# Side-chain swaps in a minibinder against a hydrogenase maturation protease

The site on this hydrogenase maturation protease from an Aerophobetes bacterium is a largely helical surface of aromatic and aliphatic side chains, interrupted by an aspartate and a histidine. A binder faces the problem of covering the nonpolar groups without stranding the polar ones, while keeping its own fold. All structures and binding effects described here come from computation, and none from measurement.

Target sequence: MEKEKKPKSILIVGVGNILLGDEGIGIHVIKKLERLDLPANVEILDMGVAAFSLIPHIPGREKIIIVDAVKAGGKAGSIYRFSINEIQKEKDKHLSLHEVGIGDIWSFVQPHTSTEVVVIGVEPGQIRWGMELSPSLKEKIPQVVNLILKEIYPEQNKC

Starting binder, 68 residues: SNLFDGWSEAAKIRLGDYLLRVAEKEQDVEMIAQALDIFELMGLVDDPRYQEGRRRVEELYREARARQ

In silico complex, binder last:
Amino acid sequence: MEKEKKPKSILIVGVGNILLGDEGIGIHVIKKLERLDLPANVEILDMGVAAFSLIPHIPGREKIIIVDAVKAGGKAGSIYRFSINEIQKEKDKHLSLHEVGIGDIWSFVQPHTSTEVVVIGVEPGQIRWGMELSPSLKEKIPQVVNLILKEIYPEQNKC
Amino acid sequence: SNLFDGWSEAAKIRLGDYLLRVAEKEQDVEMIAQALDIFELMGLVDDPRYQEGRRRVEELYREARARQ
Repeated sequence: MEKEKKPKSILIVGVGNILLGDEGIGIHVIKKLERLDLPANVEILDMGVAAFSLIPHIPGREKIIIVDAVKAGGKAGSIYRFSINEIQKEKDKHLSLHEVGIGDIWSFVQPHTSTEVVVIGVEPGQIRWGMELSPSLKEKIPQVVNLILKEIYPEQNKC
Repeated sequence: SNLFDGWSEAAKIRLGDYLLRVAEKEQDVEMIAQALDIFELMGLVDDPRYQEGRRRVEELYREARARQ
């Protein structure tokens, strides 16, 4: 009997180019999450810049949380929570570093899945050669992690 | 099961078209390899444009590998 691989119900995806300063925020965040003791139903994916590598990971997911640099007109370090549909309407290439947007990918997949997709975005300050985040983004990592944890742990009380 | 099991051929053709356009524009070997993985998952589609697009992405992959 062939071994069945069951996908975990929650997938956290880091997006970005870790070599281009603030474009690497999504990767830096998932590296922090990897050090936490996360629930058994949570899986982490380092997607880098290759957005369609997400496609094989979609089946069986109840929720996908995408972490990326997002230009939405705020100050550097601003933190956003969007549905993927809101991102599909934006021509913001910072969800896709190289012309390939997760929103574009989702337009092909959406009719075939009921997966909830949430984007946790951080406004970039400086996109430059280097692996270091700007100070304004680095100081925001704990808040971003906390927002992701809230998406993983639904409230048990009324809300 | 496979993500594409419920997809129409038309939907697969549209995605194949997109994969080709991205592969031609980006020409990054790792991105092209991932596009090929998606073509493998979609399987056989009886459409000349789709088949030509897939062959073109395979060619782009070989060219990108040769530059490594």

Every swap is in the binder. Each design is built on, and compared with, the best sequence so far, called the baseline.

## Around target Phe52 and Ile55, and behind the interface

The first design combines Met31Asp and Ile38Met in helix 2, where Met31 rests on target Phe52 and Ile38 on target Ile55 and Pro56. Predicted binding is weaker, and both swaps are dropped. No reliable bound arrangement emerges. A carboxylate is probably a poor partner for the phenyl ring, and flexible methionine may fit less snugly than isoleucine, but their effects cannot be separated.

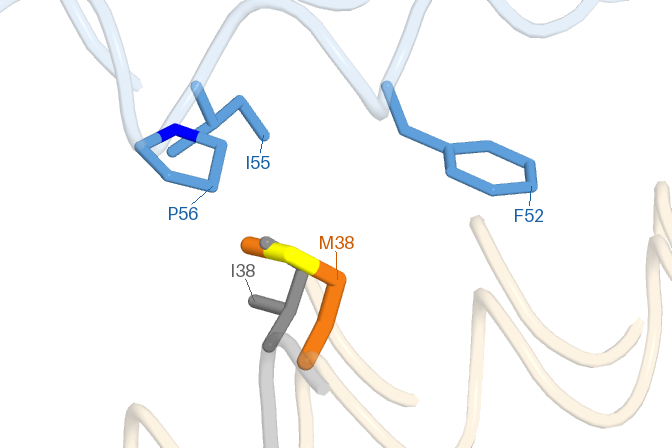
Ile38Met beside target Phe52, Ile55 and Pro56, with the old side chain gray, the new one orange and target residues blue. The close-ups each come from a single predicted structure, whose polar contacts are dashed; some don't hold up in repeat predictions, and the text doesn't count them.

Leu60Val shortens a helix 3 residue that has no steady contact with the target. The swap is predicted to improve binding and enters the baseline. Val60 also stays off the target, but helix 1 gains contacts: Arg14 with target Phe108, Leu19 with target Ile55, and a hydrogen bond from Tyr18 to target Asp104. The effect appears indirect, perhaps through altered packing of the binder's helices.

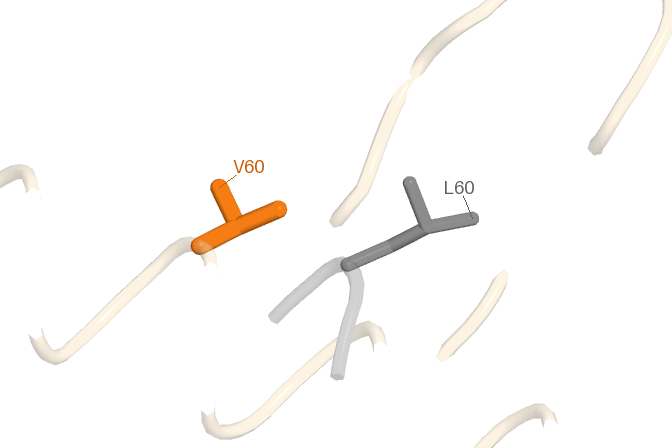
Leu60Val, with the old binder superimposed on the new pose and no target residue near enough to draw.

Tyr18Lys and Gln34Asn come next. Tyr18 hydrogen-bonds to target Asp104 and lies against both it and Phe108, while Gln34 in helix 2 touches target Phe52. Predicted affinity falls, so the baseline stands. The model finds no convincing placement. Lysine could in principle pair with the aspartate, but it lacks tyrosine's broad ring, and the shorter asparagine may also contribute.

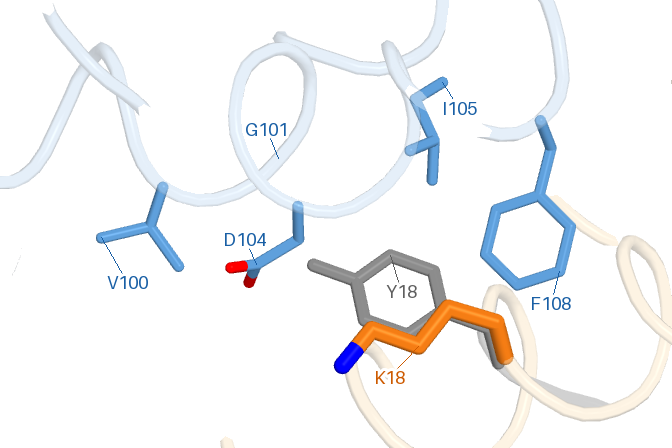
Tyr18Lys with target Val100, Gly101, Asp104, Ile105 and Phe108.

Another design pairs Ala23Leu, at a helix 1 position grazing target Phe52, with Ile38Val, at the contact with target Ile55 and Pro56. It is expected to reduce affinity and is set aside. Leu23 finds no steady partner, and Val38 keeps Ile55 but loses Pro56. Binder Met31 gains target Ala50, while Leu19 leaves target Ile55 and Gln34 leaves target Phe52. Thinner nonpolar coverage is a plausible cause.

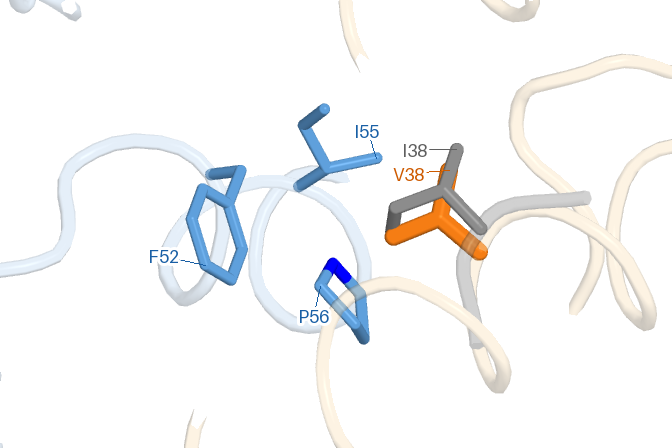
Ile38Val near target Phe52, Ile55 and Pro56.

## The N-terminal loop and the target's Phe108 side

Phe4Lys replaces a loop residue lying on target Ile55, and Arg14Asp replaces one lying on target Phe108. Together they are predicted to impair binding severely, and neither is kept. The complex has no dependable pose. Either could be responsible: lysine brings charge to an aliphatic patch, and aspartate lacks arginine's reach and affinity for aromatic faces.

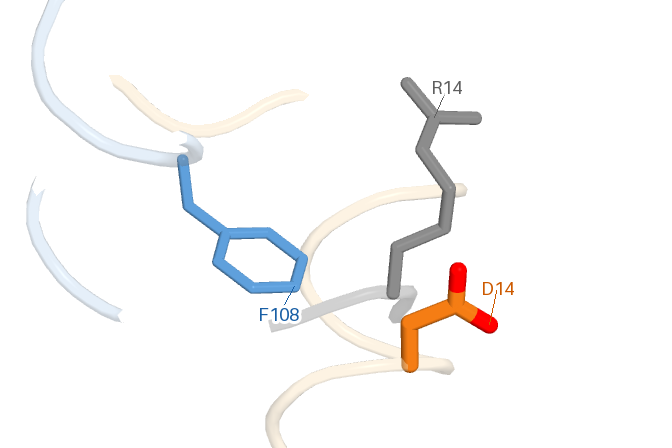
Arg14Asp by target Phe108, with the variant overlaid on the earlier design's pose.

In helix 1, Ala11Asp changes a residue with no steady target contact, while Leu15Phe changes one that meets target Phe108. Predicted binding is stronger, and both join the baseline. Asp11 hydrogen-bonds to target His112, and Phe15 spans target Ile55, Ile105 and Phe108. The contacts gained earlier by Arg14 and Leu19 disappear, as does Tyr18's hydrogen bond. A matched polar partner and a broader nonpolar side chain probably outweigh these losses, though their shares are unknown.

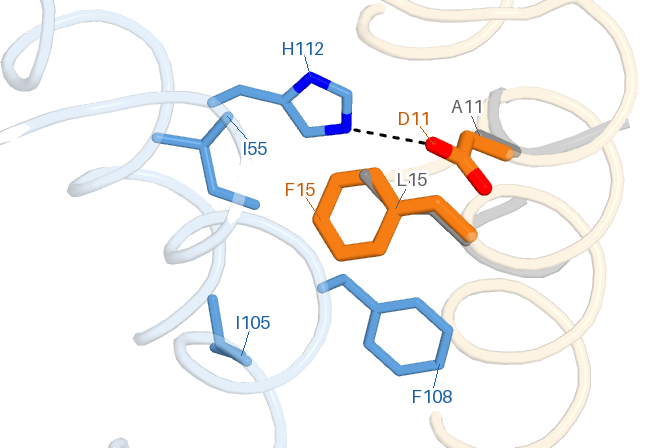
Leu15Phe and Ala11Asp with target Ile55, Ile105, Phe108 and His112.

Leu3Met alters a loop residue touching target Ile58, Pro59 and Val109, and the accompanying Gln34Leu alters a contact with target Phe52. Predicted affinity is about the same, and the baseline is retained. Met3 trades Ile58 for Ile55, and Leu34 still meets Phe52. Binder Phe4 loses target Ile55 as Arg14 regains target Phe108, so packing seems merely redistributed.

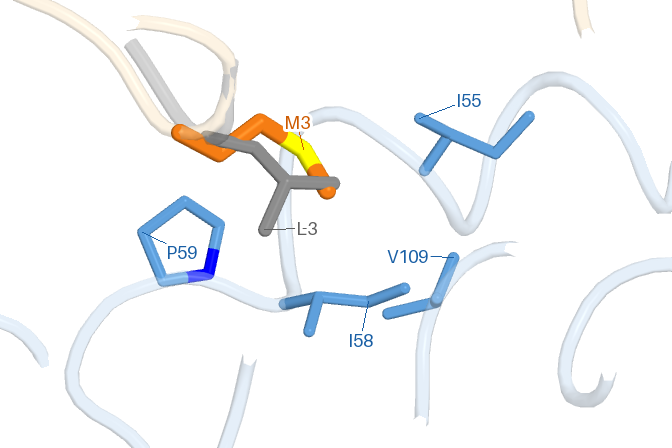
Leu3Met among target Ile55, Ile58, Pro59 and Val109.

Phe15Ile removes the ring spanning target Ile55, Ile105 and Phe108, and Val22Gln changes a helix 1 contact with target Phe52. The pair is predicted to impair binding and is discarded. Ile15 reaches only Phe108, and Gln22 just brushes Phe52. Arg14's contact with Phe108 and Tyr18's hydrogen bond to Asp104 return, but apparently cannot offset the lost nonpolar packing.

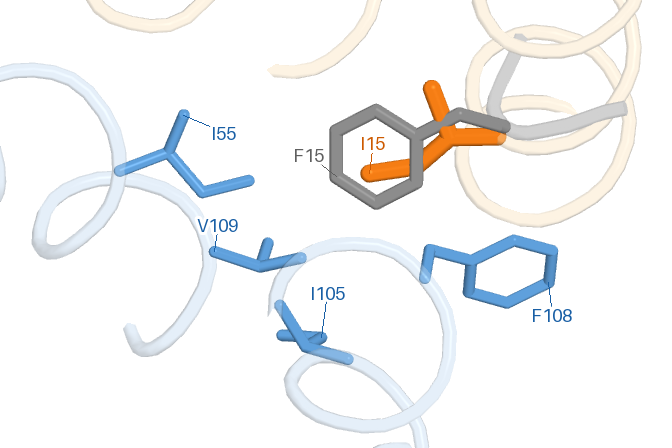
Phe15Ile facing target Ile55, Ile105, Phe108 and Val109.

## The periphery and helix 1

Leu41Glu in helix 2 and Leu44Asp in the following loop place acids at positions with no steady target contact in the baseline. Predicted affinity rises, and both are carried forward. Neither acid engages the target. Binder Asp11 now also packs against target His112 and Tyr18 reaches target Phe52, while Phe15 loses target Ile105. Replacing unused nonpolar surface may favor this pose, but the contacts offer no clear explanation.

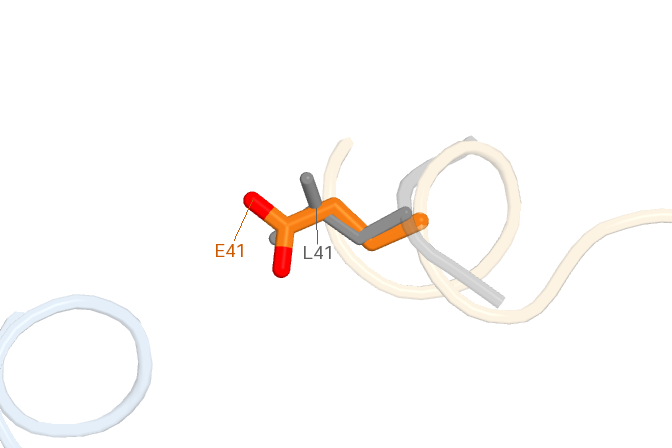
Leu41Glu, with no target residue close enough to be shown.

Tyr18Lys is then tested alone, at a point where the tyrosine touches target Phe52, Asp104 and Phe108. Predicted binding is much weaker, and tyrosine stays. No credible pose remains. This isolated swap suggests that a ring bridging the target's phenylalanines matters more than a possible salt bridge to Asp104.

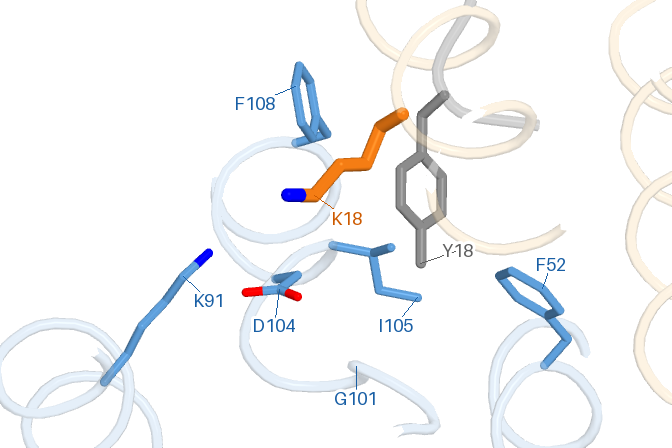
Tyr18Lys with target Phe52, Lys91, Gly101, Asp104, Ile105 and Phe108.

Arg14Lys, at the contact with target Phe108, is combined with Gln51Ala, a helix 3 position without a steady target partner. Predicted binding is essentially unchanged, and neither is adopted. Lys14 still lies on Phe108 and Ala51 stays clear of the target, suggesting that one long, positive side chain can stand in for another.

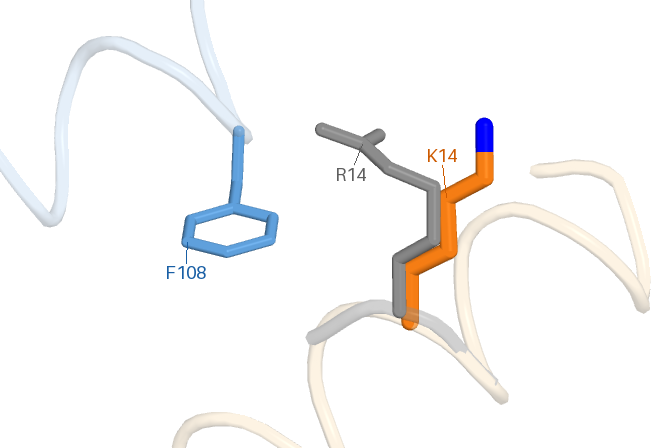
Arg14Lys next to target Phe108.

Glu26Val changes the loop after helix 1, where the glutamate makes no lasting target contact. Expected affinity holds level, so the baseline keeps Glu26. The valine only skims target Val100, probably burying too little surface to matter.

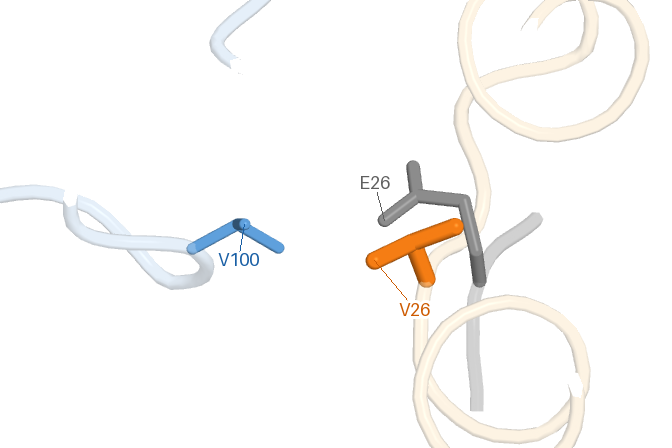
Glu26Val near target Val100.

## From target His112 across to Phe52

Trp7Thr replaces the loop residue covering target Phe108, Val109 and His112, while Phe15Val replaces the ring on target Ile55 and Phe108. The design is expected to reduce affinity sharply and is rejected. Its placement on the target is unresolved. Small branched side chains presumably cannot fill the space of these aromatics, although the loss cannot be assigned to either alone.

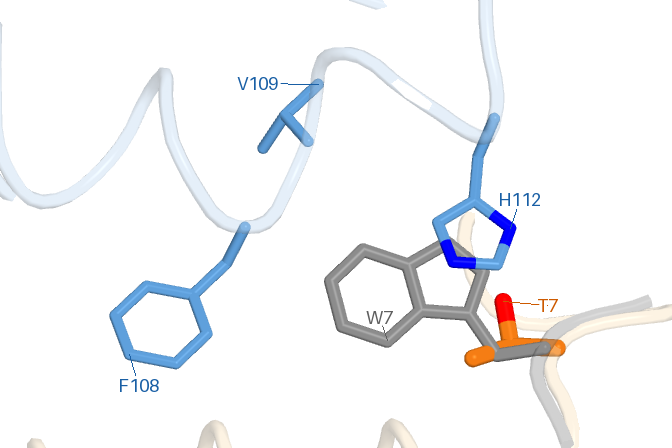
Trp7Thr with target Phe108, Val109 and His112, the variant superimposed on the earlier design's pose.

Arg14Lys and Glu26Val are next combined, the first at target Phe108 and the second at a position lacking steady contact. Predicted affinity shows no clear change, and the baseline remains. Lys14 keeps Phe108, while Val26 grazes target Glu99 and Val100, apparently too lightly to help.

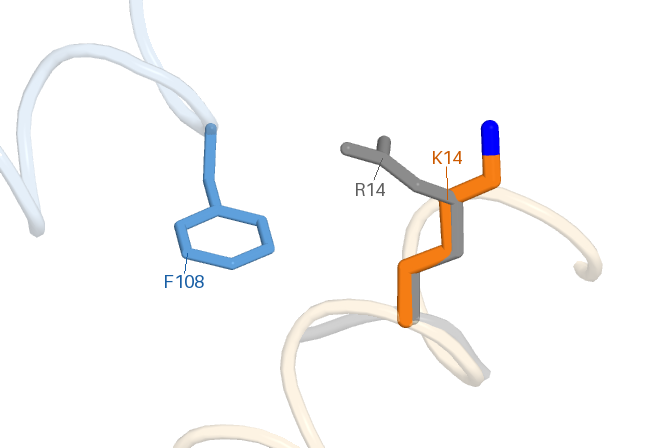
Arg14Lys, from the design that includes Glu26Val, beside target Phe108.

Arg14Lys by itself tests the arginine's contact with target Phe108. Predicted binding is comparable, and arginine is retained. Lysine only brushes the ring here, which implies that this contact can loosen at little cost.

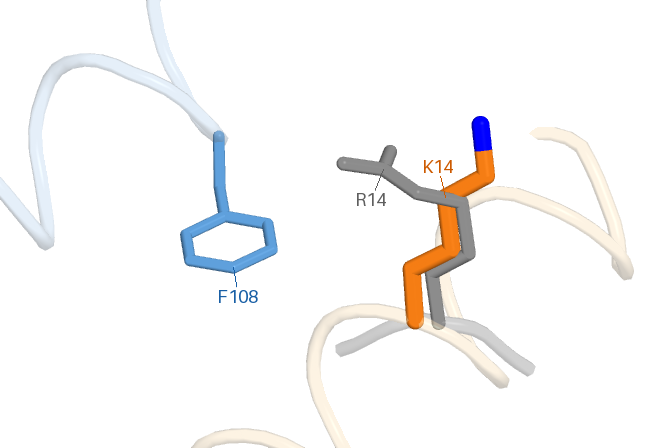
The single swap Arg14Lys with target Phe108.

Gly6Arg changes a loop residue that skims target His112, and Asp11Leu changes the residue that packs against and hydrogen-bonds to it. Predicted affinity falls steeply, and both are dropped. No well-defined complex is obtained. Leucine cannot form the hydrogen bond, while arginine may crowd the histidine or disturb a loop shape that glycine allows.

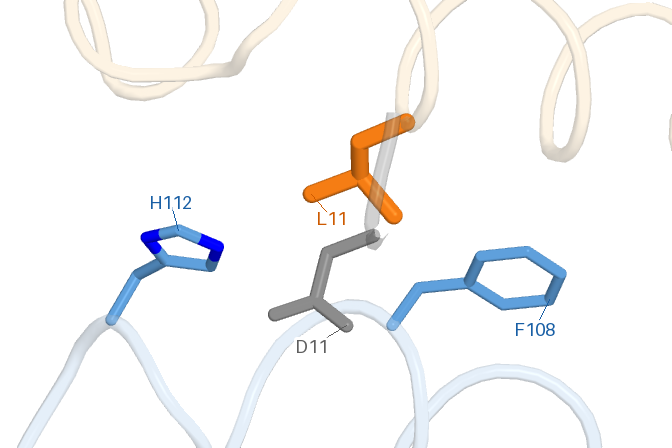
Asp11Leu near target Phe108 and His112.

Arg14Phe, at target Phe108, is paired with Ala35Gly, at a helix 2 contact with target Phe52. Predicted binding is far weaker, leaving the baseline in place. Each new residue makes only glancing contact with its target ring. Phe14 evidently finds no close stacking, and glycine removes a methyl group and may loosen the helix. Either could account for the loss.

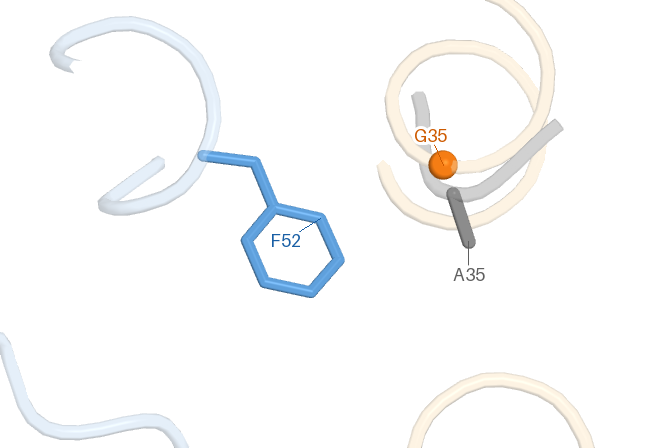
Ala35Gly beside target Phe52.

## The complete interface

The best design carries Ala11Asp, Leu15Phe, Leu41Glu, Leu44Asp and Leu60Val. Its predicted binding is much stronger than that of the starting binder, and its interface is modelled with confidence.

Final sequence: SNLFDGWSEADKIRFGDYLLRVAEKEQDVEMIAQALDIFEEMGDVDDPRYQEGRRRVEEVYREARARQ

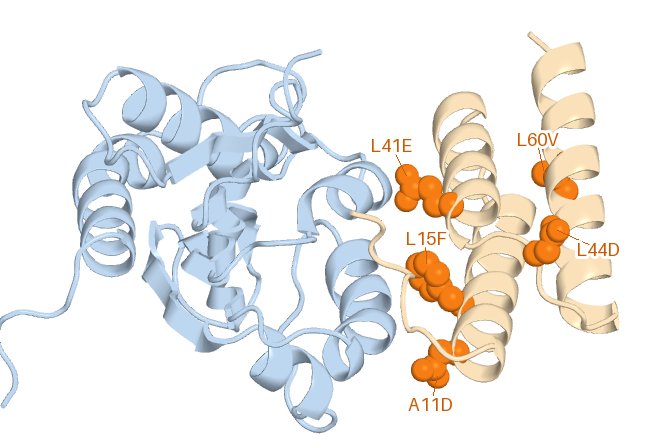
The final complex, with the target pale blue, the binder pale orange and side chains that differ from the start as orange spheres.

The predictions favor broad nonpolar coverage of target Phe52, Ile55 and Phe108. Binder Tyr18 has the most direct support, while evidence for Phe15, Trp7 and Phe4 comes from paired swaps. Leu3 covers target Ile58, Pro59 and Val109, and Leu19, Val22, Met31, Gln34, Ala35 and Ile38 surround target Phe52. At target His112, a short hydrogen-bonding acid at binder position 11 appears suitable. Position 14 accepts arginine or lysine. Off the interface, the predictions favor Val60 and the Glu41–Asp44 pair, for reasons that remain uncertain.

The same predictions argue against shrinking the binder's aromatics, replacing Tyr18 with lysine, or putting charged or polar groups at nonpolar positions 4, 22 and 31. They also caution against changing Gly6 and Asp11 together to bulkier residues, or stripping Ala35 to glycine, although most of these warnings rest on paired swaps.